Designing a Minibinder Against a Eubacteriales Nucleotidyltransferase Domain-Containing Protein

The target was a nucleotidyltransferase domain-containing protein from Eubacteriales.

Target sequence: MIDIPSIYQERLLAVYEHFKALDLGEYEVYLFGSYAKREIKSTSDIDLLILLERPLTPKEAKMLRMDLREDYEEKIHYTYEVDVKIYNKARFYELASKLSFESEITKYMLPLKEAVCGE

Starting binder sequence: SEAAQEAERQRSIRKRQQLLELGEQSPDAAVRGIVEESKAEIRQLKALGESEEIRAAQKRARKKFFHQLLKALRESGDKAMLKEARDIMLAN

Predicted structure:
């Protein structure tokens, strides 16, 4: 578990248990934003990046992002927020190869399993 | 950016207002109940002030309302109102 206050560790554990077993085919989950930087405030959301092996249309990405966020936020009774970014993996790294929002995420992102279970 | 975040917040508030007006017209008591609960919750949060924490709680309350309204509309069987609500939610 990354070194953060215990209340935020509990949130990350709950997020990990939920997001590790999604029915999405082959995918990876990364933590980024304030949690990954250890710059957490009580109002911070948990920023998640999901990289899928399969391609996505813009409509599919919007629908999937919305559904995944709503399913989790209802489970936690809307006590905090998650923000989910979803990309095809190859497309994400293509965008990240230049100065971009995606390249900034890459600098600070952590595999979610590593953030929770790793050293 | 702060400007982008404020624009998103204002859009969410406008969507909530449209959905409140829509749900108030429902003949279904559960749908109208969700509308009244959201009004009461936001009123209580506004009475607590304008802090960053209160704004975040208002945002979570709006998300809860959107989800509960769509669920109640689906259960009511009113396909026309459900479609209208989903179109409001998906608008840019």
């Amino acid at each position: 578990m990354i070194d953060i206050p215990s209340i935020y560790q509990e949130r990350l554990l709950a997020v990990y248990e939920h997001f590790k077993a999604l029915d999405l085919g082959e995918y990876e989950v990364y933590l980024f934003g304030s949690y990954a930087k250890r710059e957490i405030k009580s109002t911070s959301d948990i920023d998640l990046l999901i990289l899928l092996e399969r391609p996505l249309t813009p409509k599919e990405a919007k629908m999937l992002r919305m559904d995944l966020r709503e399913d989790y936020e209802e489970k936690i009774h809307y006590t905090y927020e998650v923000d989910v970014k979803i990309y095809n993996k190859a497309r994400f790294y293509e965008l990240a190869s230049k100065l971009s929002f995606e390249s900034e995420i890459t600098k600070y992102m952590l595999p979610l399993k590593e953030a929770v279970c790793g050293e | 950016s702060e400007a982008a975040q404020e624009a998103e917040r204002q859009r969410s508030i406008r969507k909530r207002q449209q959905l409140l007006e829509l749900g108030e017209q429902s003949p279904d008591a559960a749908v109208r109940g969700i509308v009244e609960e959201s009004k009461a919750e936001i009123r209580q949060l506004k009475a607590l002030g304008e802090s960053e924490e209160i704004r975040a709680a208002q945002k979570r309350a709006r998300k809860k309302f959107f989800h509960q309204l769509l669920k109640a509309l689906r259960e009511s069987g009113d396909k026309a109102m459900l479609k209208e609500a989903r179109d409001i939610m998906l608008a840019n």

All structures were computed, and every gain, loss or preservation of binding was predicted rather than measured.

The first step introduced E53S, and the binder was predicted to underperform the starting design. In the binder's third helix, E53 had hydrogen-bonded to target S42 and rested against target T43. With serine there, no reliable bound arrangement emerged, perhaps because the shorter side chain could not reach this target loop. E53 was retained.

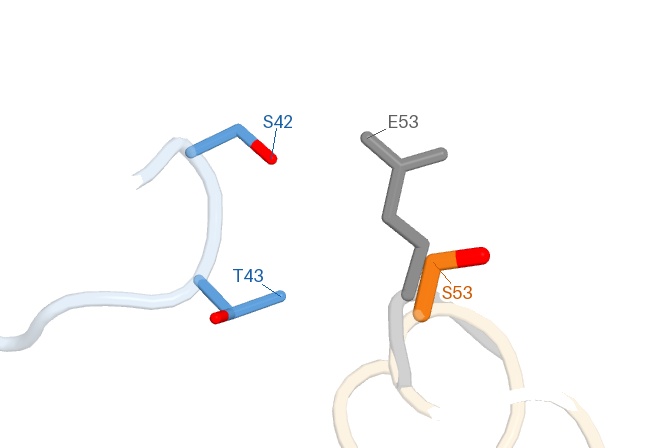
E53S beside target S42 and T43, with the old side chain in gray, the new one in orange and target residues in blue. Here and below, any dashes link polar atoms that lie close in one sampled model; the discussion ignores those that don't recur across predictions.

The second step made L70R, and the variant's predicted affinity was far higher than that of the starting design. Binder L70, in helix 3, had made no lasting contact with the target. Arginine lay against target M66 and formed a salt bridge with target E70, while nearby binder H67 shifted its hydrogen bond from target E74 to Y78. Arginine probably suited this spot because its long stem can cover a methionine while its charged tip reaches a carboxylate. L70R was carried forward.

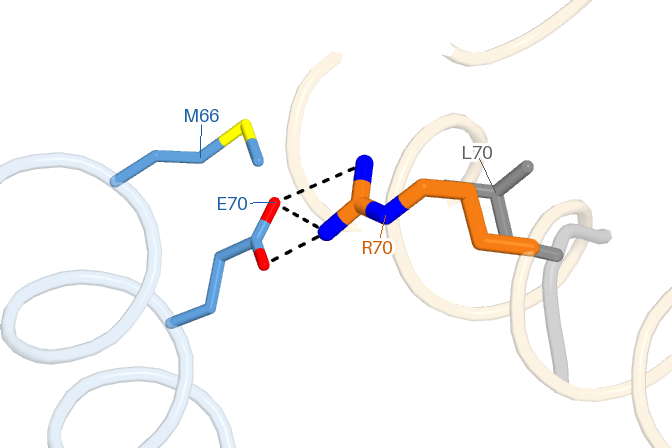
L70R with target M66 and E70.

Once K59R was introduced in the third step, the modelled interaction strengthened over that of the best design so far. Both lysine and arginine at this helix 3 position lay against target E81 and formed a salt bridge with it, so the contacts alone did not explain the gain. Arginine's broader charged group may have paired more favorably with the carboxylate. The replacement was kept.

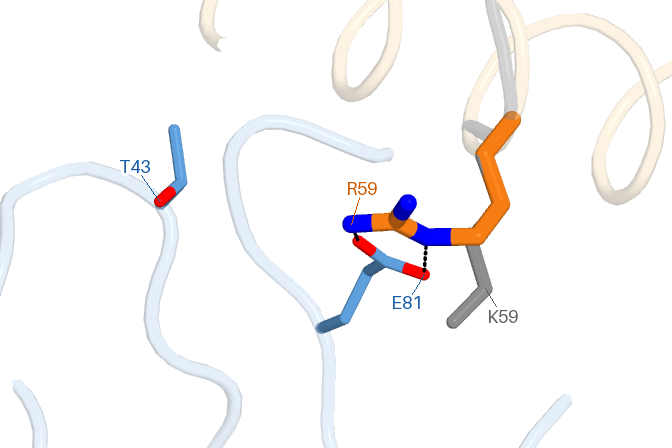
K59R with target T43 and E81.

With R9E/K63D/H67F/R86E in the fourth step, computed affinity rose above that of the best design so far. In helix 3, binder K63 had formed salt bridges with target E73 and E81 but sat close to the positive R69. Aspartate reversed the arrangement, pairing with R69 while lying near the negative E81. Binder H67 had touched target E70 and E74 and hydrogen-bonded to Y78, whereas phenylalanine lay across R69, E70 and E73, whose carbon stems can support a nonpolar ring. Position 9, in helix 1, stayed clear of the target, and E86, in helix 4, only grazed target M63.

Elsewhere, binder R70 gained a salt bridge to target D67, binder R74 gained one to target E70, and binder M89 settled onto target M66, although binder R60 lost its packing against target Y78. No single replacement could be credited, and all four were carried forward.

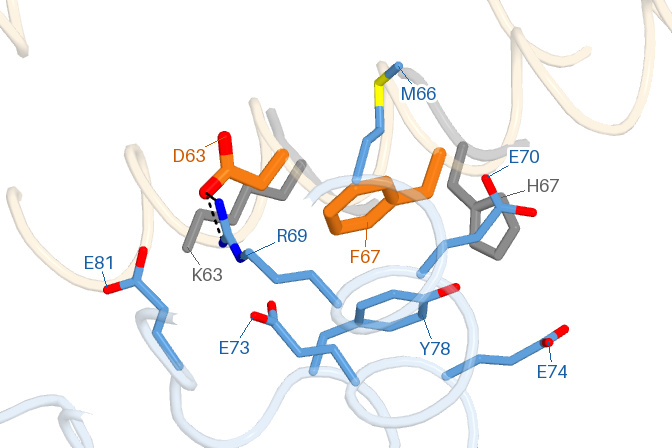
H67F and K63D with target M66, R69, E70, E73, E74, Y78 and E81.

In silico, the affinity of the fifth step's R59S/K64L/Q68L/R70N variant fell far below that of the best design so far. All four sites lay in helix 3. The replacements removed the arginines that paired with target E81, D67 and E70, along with the lysine resting on target Y78, which binder Q68 had only brushed. The complex could not be modelled with confidence. The lost salt bridges were a plausible cause, though not an isolated one, and the set was discarded.

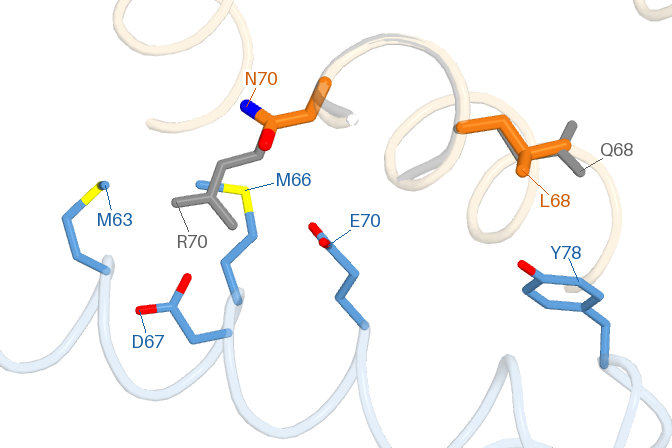
R70N and Q68L laid onto the earlier design's pose, with target M63, M66, D67, E70 and Y78.

With R60Y included in the sixth step, the binder was expected to trail the best design so far by a wide margin. Binder R60, in helix 3, had hydrogen-bonded to the backbone of target Y78 and lain along T79, Y80 and E81. Tyrosine instead hydrogen-bonded to target E73 and the Y80 backbone, and packed against Y78, Y80 and E81. Binder Q68 and K71 gained packing contacts, but binder A56 lost its contact with target T43. The rigid ring may have shifted the helix unfavorably despite its new bonds. R60 was retained.

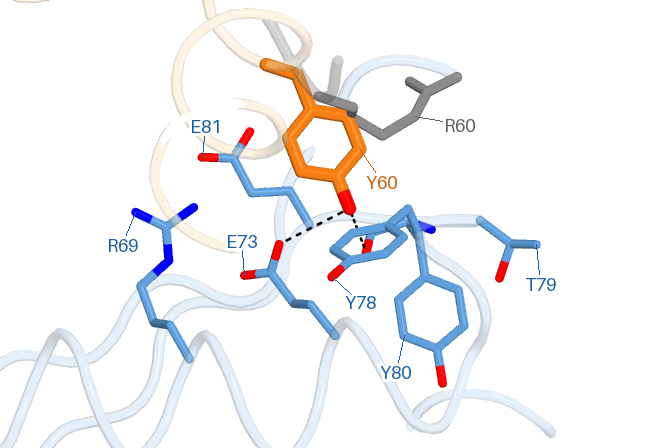
R60Y with target R69, E73, Y78, T79, Y80 and E81.

The seventh step made K64N/F67W/R74Y/L90I, and predicted affinity was far lower than that of the best design so far. Binder K64 had rested on target Y78, F67 on target R69, E70 and E73, and R74 had paired with target E70. In helix 4, binder L90 had packed against target K62, M63 and M66, with a backbone hydrogen bond to K62. The variant had no dependable placement on the target, so the effects of altered size, shape and charge could not be separated. None of these replacements was kept.

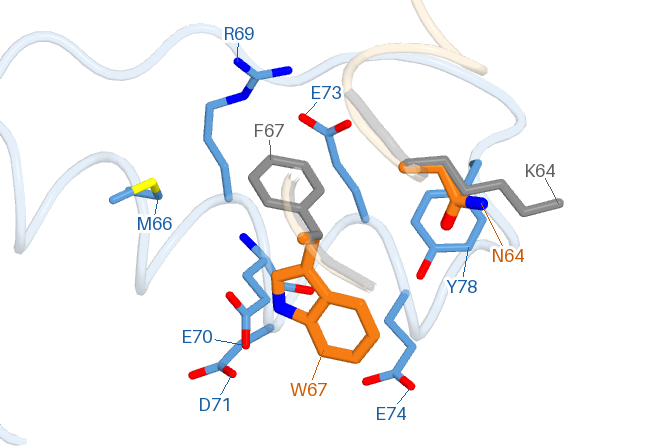
F67W and K64N laid onto the earlier design's pose, with target M66, R69, E70, D71, E73, E74 and Y78.

When D63N was introduced in the eighth step, the modelled interaction stayed about as strong as that of the best design so far. Asparagine gave up the salt bridge to target R69, but turned a like-charge encounter with target E81 into a hydrogen bond. These effects may have cancelled, as would suit a position facing both kinds of charge. With no advantage shown, binder D63 stayed.

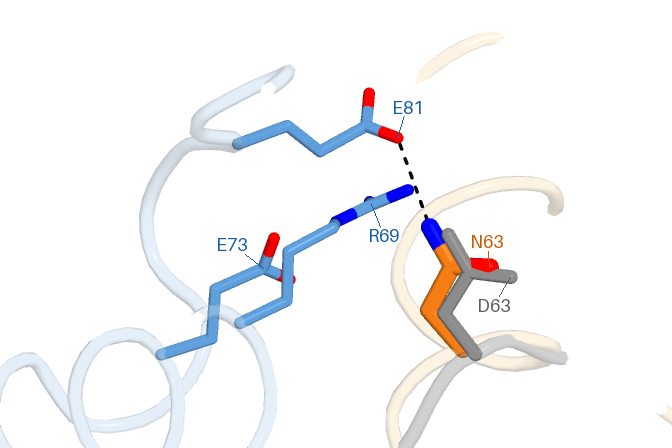
D63N with target R69, E73 and E81.

When the binder carried K64R in the ninth step, its computed affinity dropped sharply from that of the best design so far. Arginine preserved the charge and, like lysine, rested on target Y78, although binder R60 lost contact with target Y80. So small a change in contacts did not readily explain so large a loss. K64 was retained.

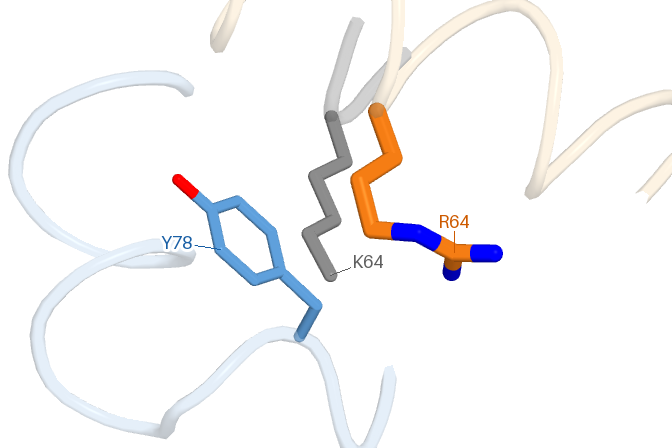
K64R with target Y78.

In silico, the affinity of the tenth step's R60L variant was on par with that of the best design so far. Leucine could not hydrogen-bond to the backbone of target Y78, but it packed against Y78, T79, Y80 and E81, and binder D63 came to touch target E73. This suggested that position 60 needed a good fit along the target loop more than a charge, and that leucine fitted where the bulkier tyrosine had not. The best design so far was unchanged.

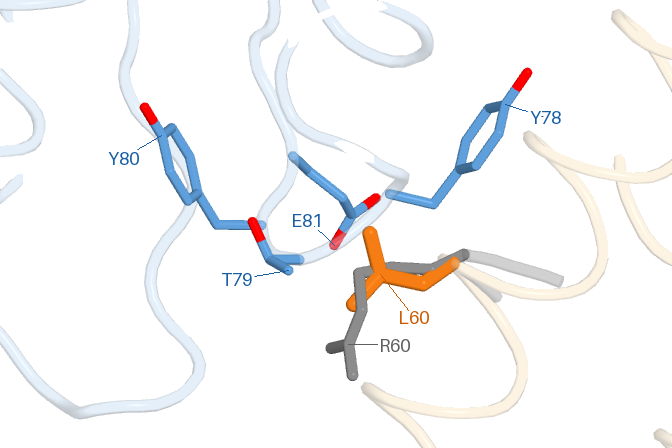
R60L with target Y78, T79, Y80 and E81.

With R70T included in the eleventh step, the binder was predicted to fall far short of the best design so far. No trustworthy complex was obtained. Short and neutral, threonine presumably could neither cover target M66 nor pair with target D67 and E70 as arginine had. This result mirrored the large gain from L70R, and binder R70 was retained.

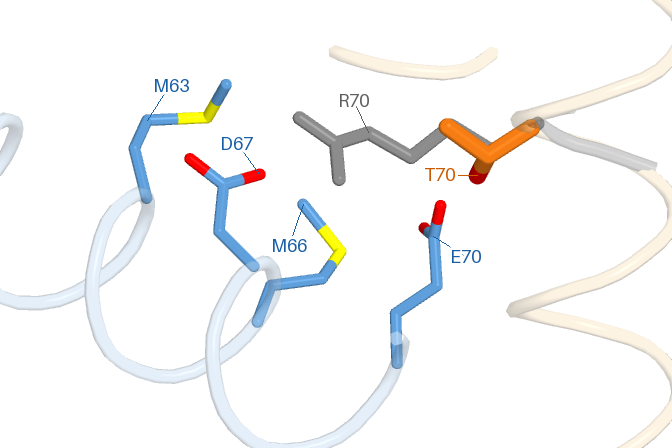
R70T laid onto the earlier design's pose, with target M63, M66, D67 and E70.

The twelfth step made D63N/K64Q/F67Q/R70Y, and the expected affinity was much lower than that of the best design so far. How this variant would sit on the target remained uncertain. D63N alone had made little difference, which pointed toward the other replacements. They removed the lysine on target Y78, the ring over target R69, E70 and E73, and the charge facing target D67 and E70. The set was dropped.

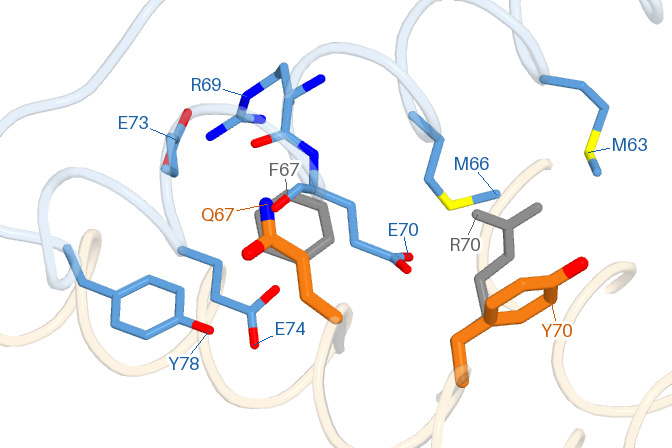
F67Q and R70Y laid onto the earlier design's pose, with target M63, M66, R69, E70, E73, E74 and Y78.

Once K46R/R59K/D63I/F67H was introduced in the thirteenth step, the modelled interaction weakened relative to the best design so far. Binder position 46, in helix 2, made no persistent contact with either side chain. Binder K59 kept the salt bridge to target E81, while I63 packed against E81 and could not pair with target R69. Binder H67 touched target R69, E70 and Y78 but no longer E73. Undoing the favorable K59R may have contributed, but the shares were unresolved, and nothing was carried forward.

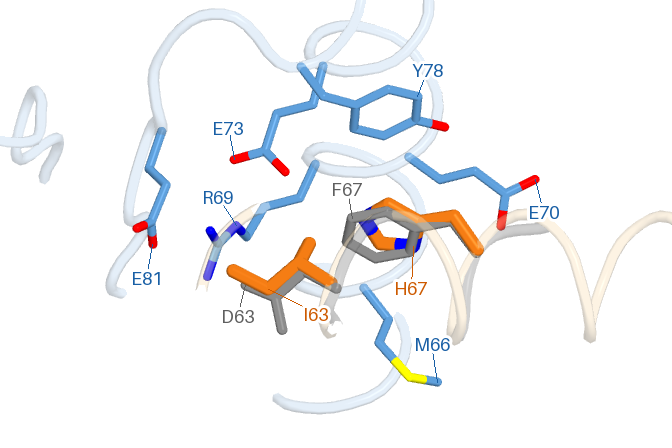
F67H and D63I with target M66, R69, E70, E73, Y78 and E81.

When the binder carried R74Q in the fourteenth step, its predicted affinity fell steeply from that of the best design so far. Binder R74, in helix 3, had formed a salt bridge with target E70, whereas glutamine held no stable contact. This acidic part of the target apparently called for a long, positive side chain, and R74 was retained.

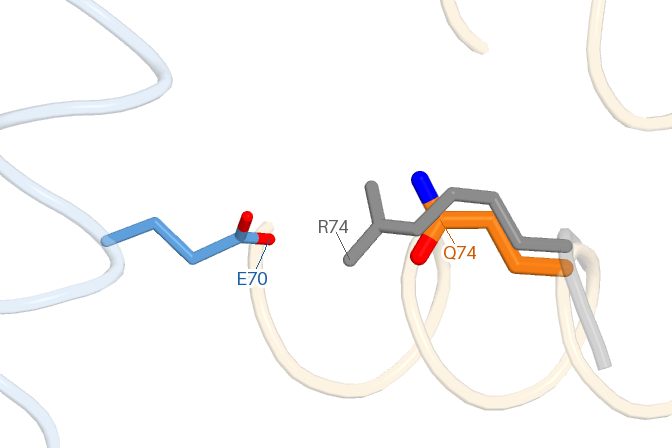
R74Q with target E70.

In silico, the fifteenth step's E52K/E53Q/R60Q/N92F variant declined greatly in affinity relative to the best design so far. Binder E52 and E53, in helix 3, had by then only skimmed the target's S42 and T43 loop, and their replacements made no regular contact. Binder Q60 kept the hydrogen bond to the backbone of target Y78 and the packing on E81, but lost T79 and Y80. At the binder's tail, N92 had hydrogen-bonded to target K62, which phenylalanine scarcely reached. Binder L90 also left target M66, while binder K71 gained packing on target E74. The loss may have been spread over several sites, and the set was discarded.

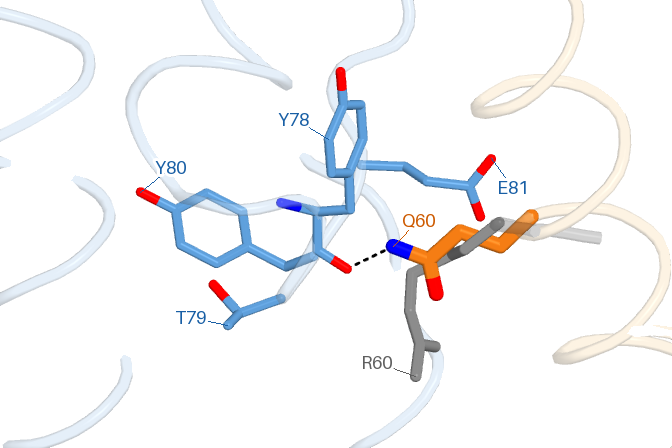
R60Q with target Y78, T79, Y80 and E81.

With K64I included in the sixteenth step, the binder was predicted to perform far worse than the best design so far. Isoleucine still rested on target Y78, but binder A56 lost target T43. Binder R60 lost target Y80, instead pairing with E73 and approaching the like-charged R69, and binder K71 packed against target E74. Both isoleucine and arginine at position 64 had thus drawn R60 away from Y80, suggesting that lysine helped seat the helix against this loop. K64 was retained.

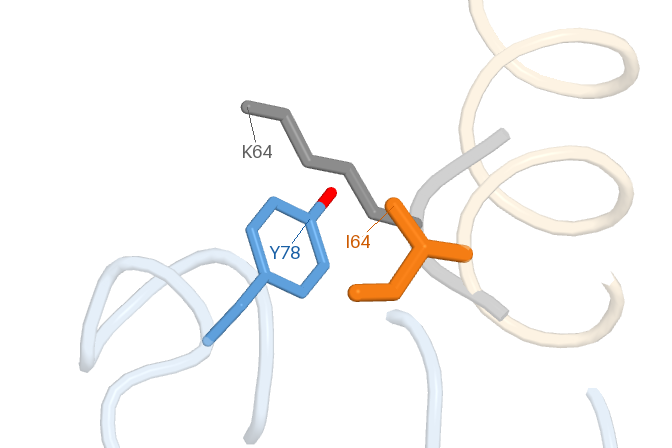
K64I with target Y78.

The best design overall was the one reached in the fourth step, carrying R9E/K59R/K63D/H67F/L70R/R86E. It was predicted to bind far better than the starting design, and its interface was modelled with confidence.

Final binder sequence: SEAAQEAEEQRSIRKRQQLLELGEQSPDAAVRGIVEESKAEIRQLKALGESEEIRAAQRRARDKFFFQLRKALRESGDKAMLKEAEDIMLAN

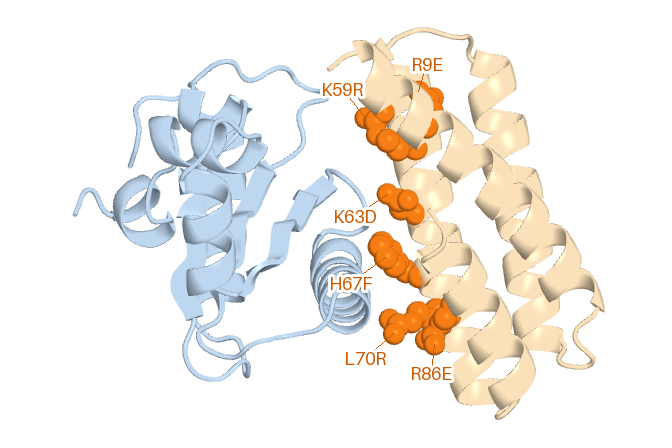
The whole final complex, with the target in pale blue, the binder in pale orange and the side chains that differ from the start as orange spheres.

The predictions favored a binder whose third helix offered long, positive side chains to the target's acidic residues. Binder R70 covered target M66 and paired with D67 and E70, binder R74 also paired with E70, and binder R59 suited target E81 better than lysine did. Binder K71 paired with target E74 but was never varied. Along the target's Y78 to E81 stretch, the predictions favored lysine at binder position 64 and either arginine or leucine at 60. Position 63 accepted aspartate or asparagine. Phenylalanine at 67 and the binder's M89, L90 and N92, near target K62, M63 and M66, completed the main interface, though none was tested alone. The changes to avoid were loss of the arginine at binder position 70 or 74, tyrosine at 60, and arginine or isoleucine at 64, along with serine at 53, which was tested only in the starting design.